# Mutating a minibinder against a hemerythrin domain-containing protein

The target is a hemerythrin domain-containing protein from Kineosporiaceae.

Target sequence (possibly a single domain): MTNPRGDGLRSVAEQSEEERGGPGSILSRQSRDHADLDALMRAHDAETDPDARGRVLAELAERALRHAFAEETVLFPAYRTHLPEHGEELTRHIEGDHQQVNELLEQLQDADPRSAGYDELVHRAFEVIRHDAHDEEDDLLPRLQRAASAEELRAIGAAW

Starting minibinder: MSEETLELVLAFLESVPSEYLDEAKEVMREDGVPDDLIPELLESIAELIVGPSPEAVFNMLSTFNMDDPKNEIKYIRIFFKVKKILLQ

Computed backbone of the complex, before any changes:
């Protein structure tokens, strides 16, 4: 899969762990978290028992919210430090999406998995989560990678 | 909280229209935050908005979720709701 942006930015998803700065780098930790979230979203969609689907959704919701919280309290401050001209602007969209994901996941945790509206809310929530992961891996994280040393990337990862 | 951080927190909260502060406090009540803890939680969230740090994260999550791991997610949800309100 090629990086759609092309010039000088290579998606973190296409990099080896060493290219990301090692297993403790924020790039590696982000990639791992995103893969775990995607695996839970796929497990939810593959599950046919409504009660089991609800349990997978509950686990996914907790992991997604912890991930989003860590982004806003660890990663996004690092963007502001290393990309000061554009740091808050770069993340504003994702912060809005985190608020939307929080609202959608709260509705889903209260909803009956058998209800007619459940699948549409799930699709919307998963679309936002995946879109934000792709934006980070394809654009924001490569920008951070270019602006910070490998040692700095590992320091950010240690705060994660 | 350092005195410098406290000044930033207070300046931020002073800049928020009072109706947004009231809305945030009502959301906290609706989500089950005891009335006597609402002022402290509001300040903790404001600290995370103006100057996130490992200490600020620890203080919010440790102070408000000591007895039940599910409380961590509850307060993370409240963080997102309140942040949206305060910055609207």
């Amino acid at each position: 899969m090629t990086n759609p942006r092309g010039d000088g930015l290579r998606s973190v998803a296409e990099q080896s762990e060493e290219e990301r700065g090692g297993p403790g780098s924020i790039l590696s930790r982000q990639s791992r978290d995103h893969a775990d979230l995607d695996a839970l979203m796929r497990a939810h969609d593959a599950e046919t028992d409504p009660d089991a689907r609800g349990r997978v959704l509950a686990e996914l919701a907790e992991r997604a919210l912890r991930h989003a919280f860590a982004e806003e309290t660890v990663l996004f401050p690092a963007y502001r430090t290393h990309l000061p001209e554009h740091g808050e602007e770069l993340t504003r969209h994702i912060e809005g999406d985190h608020q939307q994901v929080n609202e959608l996941l709260e509705q889903l945790q209260d909803a009956d998995p058998r209800s007619a509206g459940y699948d549409e809310l799930v699709h919307r929530a998963f679309e936002v989560i995946r879109h934000d992961a792709h934006d980070e891996e394809d654009d924001l994280l490569p920008r951070l990678q270019r602006a910070a040393s490998a040692e700095e990337l590992r320091a950010i990862g240690a705060a994660w | 909280m350092s005195e410098e951080t406290l000044e930033l927190v207070l300046a931020f909260l002073e800049s928020v229209p009072s109706e947004y502060l009231d809305e945030a406090k009502e959301v906290m009540r609706e989500d089950g935050v005891p009335d006597d803890l609402i002022p402290e939680l509001l300040e903790s969230i404001a600290e995370l908005i103006v100057g996130p740090s490992p200490e600020a994260v620890f203080n919010m999550l440790s102070t408000f979720n000591m007895d039940d791991p599910k409380n961590e997610i509850k307060y993370i949800r409240i963080f997102f709701k309140v942040k949206k309100i305060l910055l609207q």

All structures and effects described here are model predictions, and none has been tested experimentally.

## 1. P52→G

The P52→G variant is predicted to engage the target about as strongly as the starting design, which we keep. The binder's loop proline rests against target T73 and P77, whereas glycine only grazes P77. Binder V57 and M60 also leave target F69, while binder L48 reaches T73. The proline's packing seems dispensable.

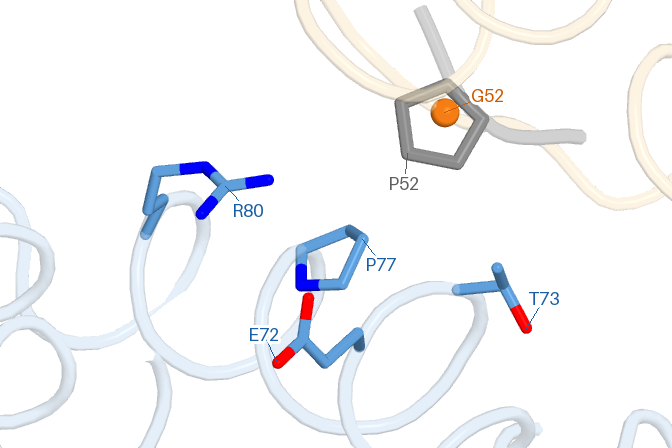
P52→G near target E72, T73, P77 and R80, with the old side chain in gray, the new one in orange and target residues in blue. Dashes in these pictures mark polar contacts in a single prediction; the text counts only contacts that most of the models share.

## 2. R77→K, F79→W, F80→L, K83→E

This candidate shows far poorer predicted binding and is dropped. All four mutations sit in binder helix 5. K77 loses arginine's hydrogen bonds to target N102 and Q109, and L80 gives up the ring's contacts with target L65, A68, F69, E72 and H98, although W79 still touches F69. E83 replaces salt bridges to target E72 and E95 with like charges. Lost packing and repulsion probably both matter, but we cannot separate them.

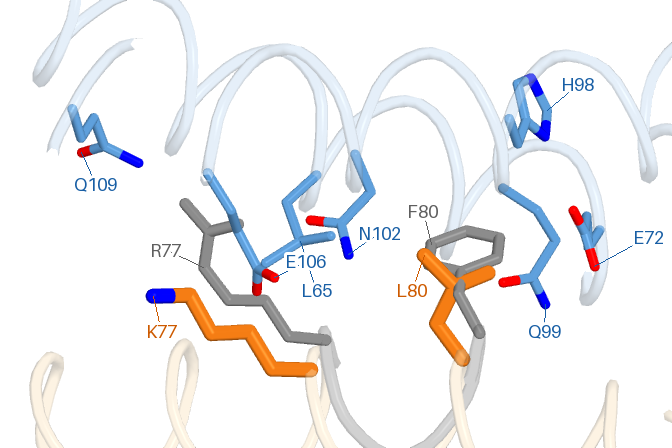
F80→L and R77→K among target L65, E72, H98, Q99, N102 and Q109.

## 3. R77→Q

If we introduce R77→Q, we see tighter predicted binding, making this the best design so far. Glutamine keeps this helix 5 position's contact with target L65 and its hydrogen bonds to N102 and Q109. It also nestles against N102, while binder K81 adds packing against target E106. The shorter, neutral amide plausibly fits more snugly without sacrificing polar partners.

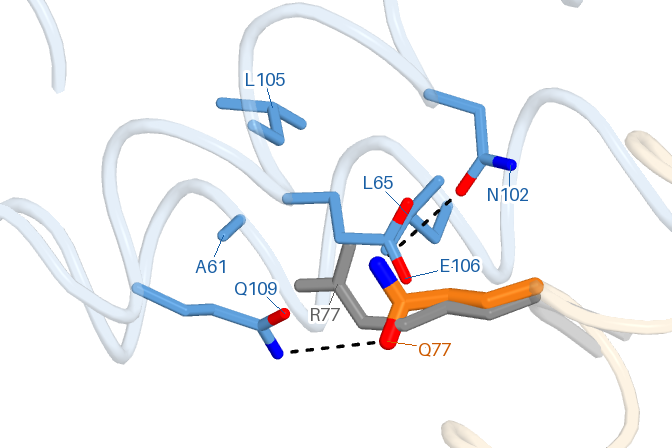
R77→Q with target L65, N102, E106 and Q109.

## 4. L61→Y

Set against the best design so far, L61→Y is predicted to outperform it, and we carry it forward. Leucine in binder helix 4 has no steady target contact, but tyrosine reaches target F69. Contact between the two aromatic rings is a reasonable explanation for the gain.

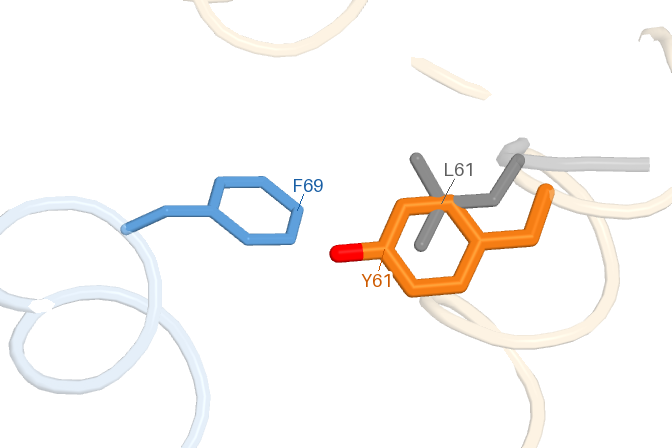
L61→Y beside target F69.

## 5. S18→G

What S18→G produces is essentially unaltered predicted binding, so serine stays. Neither residue makes a lasting contact with the target from this spot in binder helix 2. Glycine often destabilizes helices, but no cost is apparent here.

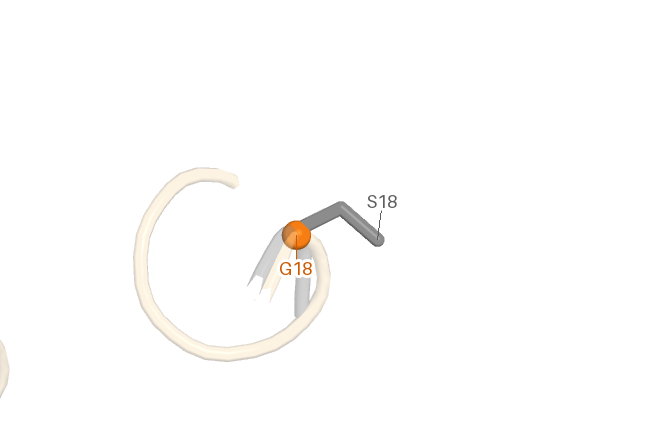
S18→G, with no target residue close enough to draw.

## 6. Y61→F, F79→H, F80→Y, K81→D

This variant is modelled to engage the target less strongly than the best design so far and is set aside. Binder F61 and H79 both still touch target F69. Y80 gains hydrogen bonds to target E72, Q99 and the F69 backbone, but stops packing against A68 and F69.

Binder D81 swaps a salt bridge with target E106 for a like-charge pairing. It hydrogen-bonds to target N102, while binder Q77 loses its own bonds to that residue. The new polar contacts apparently fail to repay these losses, though no single mutation can be blamed.

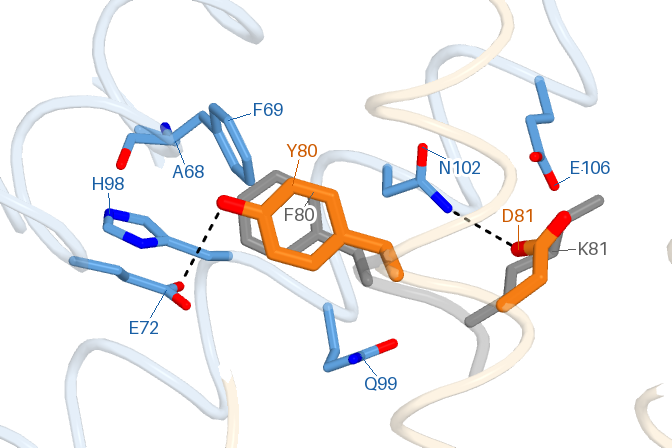
F80→Y and K81→D among target A68, F69, E72, Q99, N102 and E106.

## 7. N59→R

The N59→R variant shows roughly unchanged computed binding and is not kept. Neither asparagine nor arginine holds a target contact from this part of binder helix 4, so the added charge seems to find no partner.

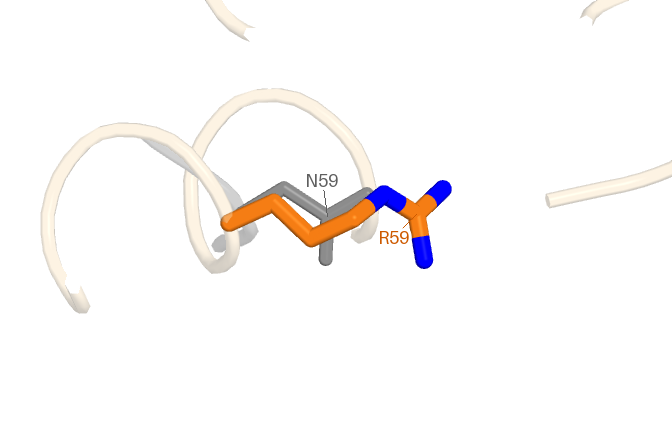
N59→R, with no target residue within drawing range.

## 8. D31→K, L48→Y, I76→L, F79→L

If we make these mutations together, predicted binding becomes far looser, and we discard them. Some contacts look attractive: K31 in binder helix 2 turns a like-charge pairing with target E106 into a salt bridge, and Y48 in helix 3 adds packing against target E72 and T73, plus a hydrogen bond to E72.

In binder helix 5, however, L76 and I73 no longer pack against target R66, and L79 meets target F69 without an aromatic ring. A poorer fit along this helix may outweigh the gains, though the bulky tyrosine could also contribute.

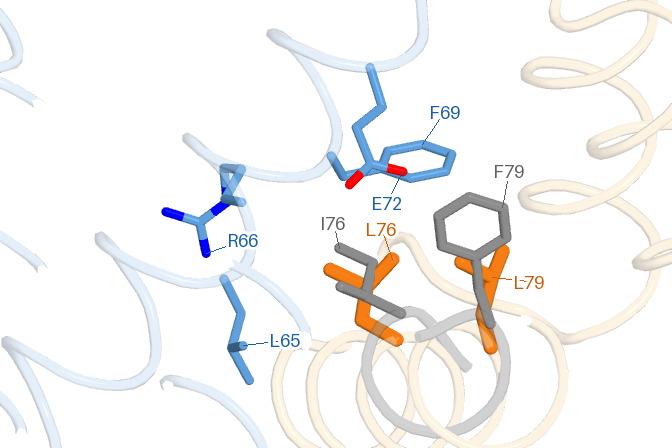
I76→L and F79→L with target L65, R66, F69 and E72.

## 9. F80→D

Compared with the best design so far, F80→D is predicted to underperform by a wide margin, so phenylalanine stays. The binder's ring lies against target A68, F69, E72, H98 and N102. Aspartate hydrogen-bonds to N102 and, through the backbone, to Q99, but loses that packing and puts a negative charge beside target E72. This single mutation is the clearest evidence that position 80 matters, probably because its site suits a large nonpolar group.

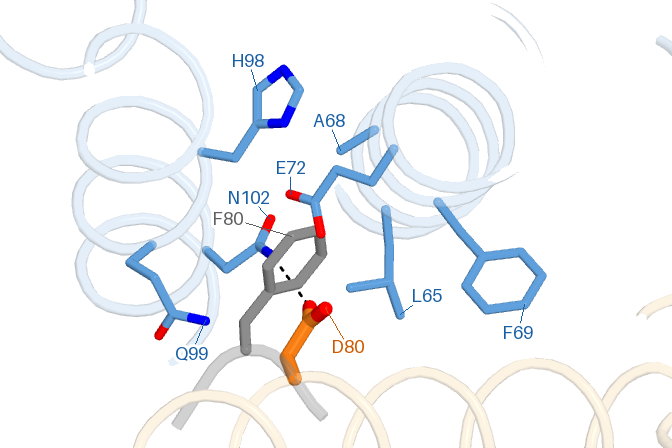
F80→D surrounded by target L65, A68, F69, E72, H98, Q99 and N102.

## 10. K84→H

K84→H produces about the same modelled binding, and lysine is retained. Histidine preserves this helix 5 position's contact with target Q99 but loses the salt bridge to target E103, suggesting that the bridge contributes little.

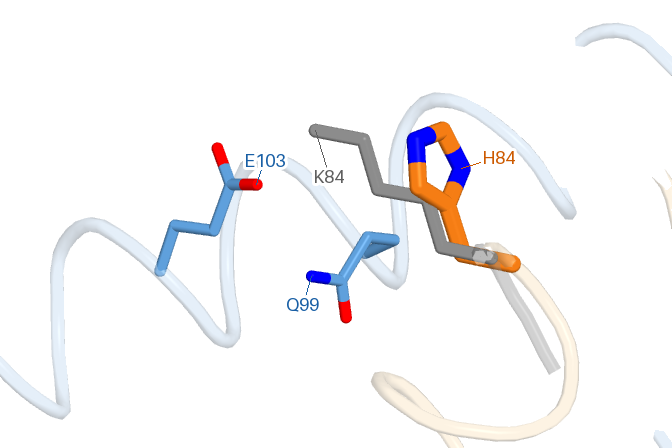
K84→H beside target Q99 and E103.

## 11. L48→V

The L48→V variant is expected to engage the target about as strongly as the best design so far, which stands. Valine in binder helix 3 touches target F69 as leucine does, so a smaller hydrophobic side chain appears sufficient.

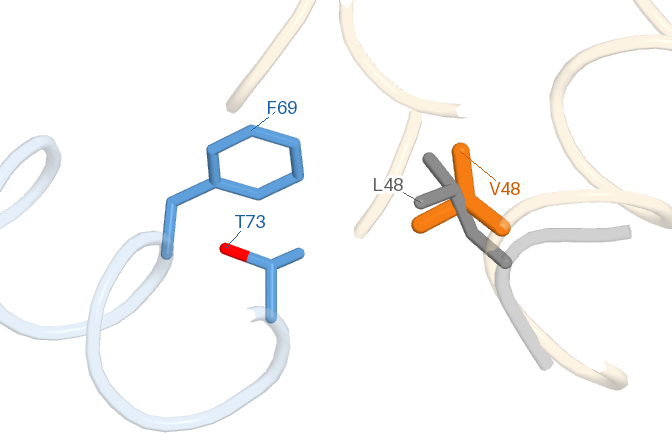
L48→V near target F69 and T73.

## 12. L48→I

The L48→I variant shows practically unchanged predicted binding, and leucine again stays. Isoleucine maintains the contact with target F69, although binder Y61 loses its own. That casts some doubt on ring contact as the whole explanation for Y61's benefit.

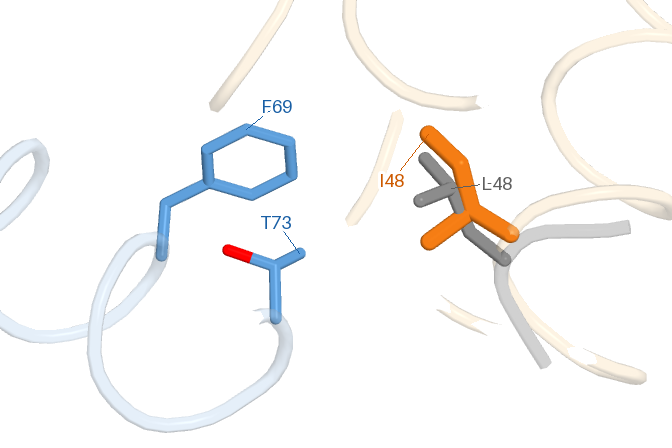
L48→I near target F69 and T73.

## 13. P69→K, Q77→N, F80→H, K84→Q

If we introduce this set in binder helix 5, we get far looser computed binding, and none of it is kept. K69 only brushes target R66, and Q84 trades the salt bridge with target E103 for a hydrogen bond.

N77, a carbon shorter than glutamine, loses the hydrogen bonds to target N102 and Q109. H80 sits against target L65, A68 and F69 and bonds to the L65 backbone, but abandons E72, H98 and N102. Losing both holds on N102 is a plausible cause, though it is not isolated.

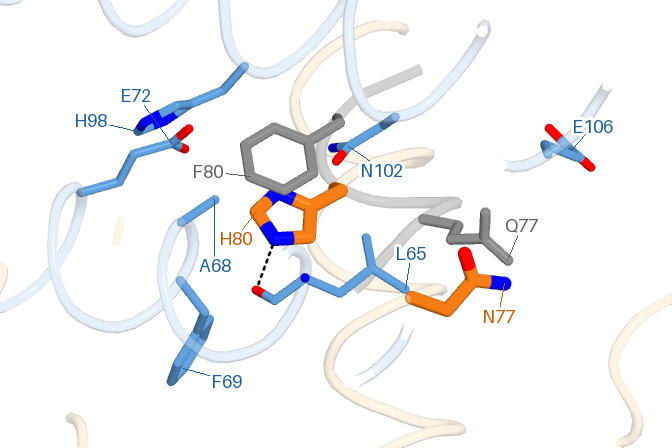
F80→H and Q77→N among target L65, A68, F69, E72, H98 and N102.

## 14. L48→K

Against the best design so far, L48→K is predicted to fall far short and is rejected. Lysine still touches target F69 and adds T73, but binder P52, V57 and Y61 lose contact with target P77, T73 and F69, respectively. Since valine and isoleucine are tolerated, the likely problem is a charge within a largely nonpolar patch.

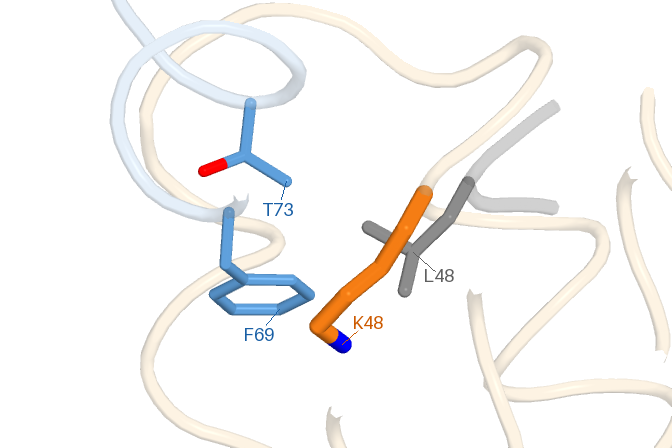
L48→K near target F69 and T73.

## 15. I38→V, I45→V, F58→A, P69→G

What these mutations produce is tighter predicted binding, and the candidate becomes the best design so far. Each shrinks a binder side chain: positions 38 and 45 in helix 3, 58 in helix 4 and 69 in helix 5. None contacts the target steadily before or after. Binder L48 gains target T73, while binder V57, M60 and Y61 leave target F69. These contacts do not explain the gain, and no one mutation can take credit.

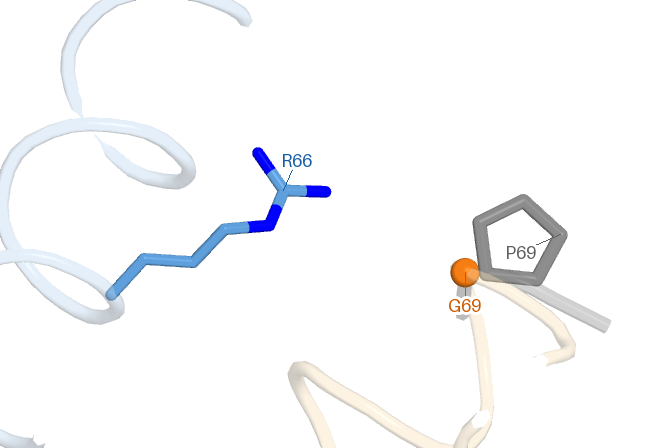
P69→G near target R66.

## 16. P52→W, F80→T, K81→Q, K83→N

This variant is predicted to engage the target far less strongly than the best design so far and is dropped. It cannot be placed reliably on the target, so its contacts are unknown. The binder gains a bulky loop residue while losing the F80 ring and the lysines that pair with target E106, E72 and E95, which may remove too many anchors at once.

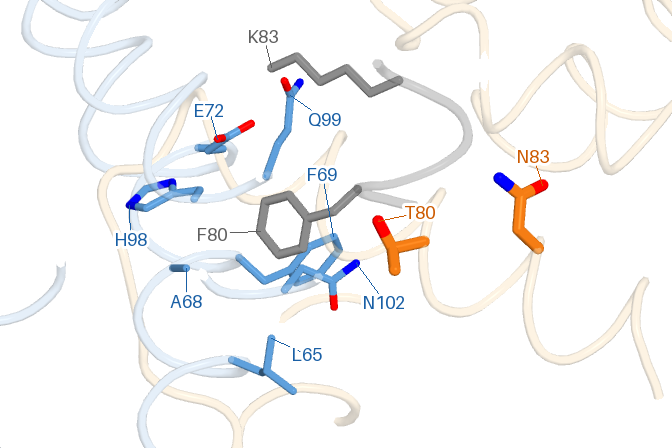
F80→T and K83→N laid onto the earlier design's pose, with target L65, A68, F69, E72, H98 and N102.

## What the predictions favor

The best design overall is candidate 15, which carries I38→V, I45→V, F58→A, L61→Y, P69→G and R77→Q and is predicted to bind far better than the start.

Final sequence: MSEETLELVLAFLESVPSEYLDEAKEVMREDGVPDDLVPELLESVAELIVGPSPEAVANMYSTFNMDDGKNEIKYIQIFFKVKKILLQ

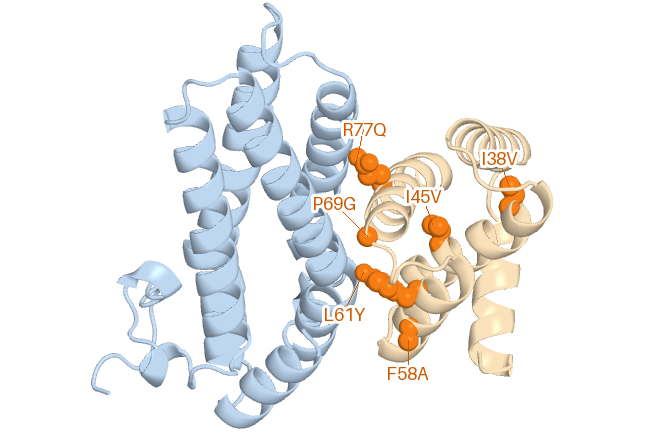
The whole final complex, with the target in pale blue, the binder in pale orange and side chains that differ from the start as orange spheres.

Binder helix 5 carries most of the interface. The predictions favor phenylalanine at 80, spanning the target from L65 and F69 across to H98 and N102. At 77 they favor glutamine, which hydrogen-bonds to target N102 and Q109.

They also support keeping nonpolar I76 and F79 against target F69, and positive K81 and K83 facing target E106, E72 and E95, although these positions change only in combinations. At binder position 48, leucine, valine and isoleucine all serve. Tyrosine at 61 and the group of smaller residues at 38, 45, 58 and 69 are favored despite making no steady target contact in the final complex.

The changes to avoid, by these predictions, are lysine at 48, replacing F80, and placing acids opposite the target's glutamates. Extra hydrogen bonds or salt bridges do not appear to make up for lost packing along helix 5.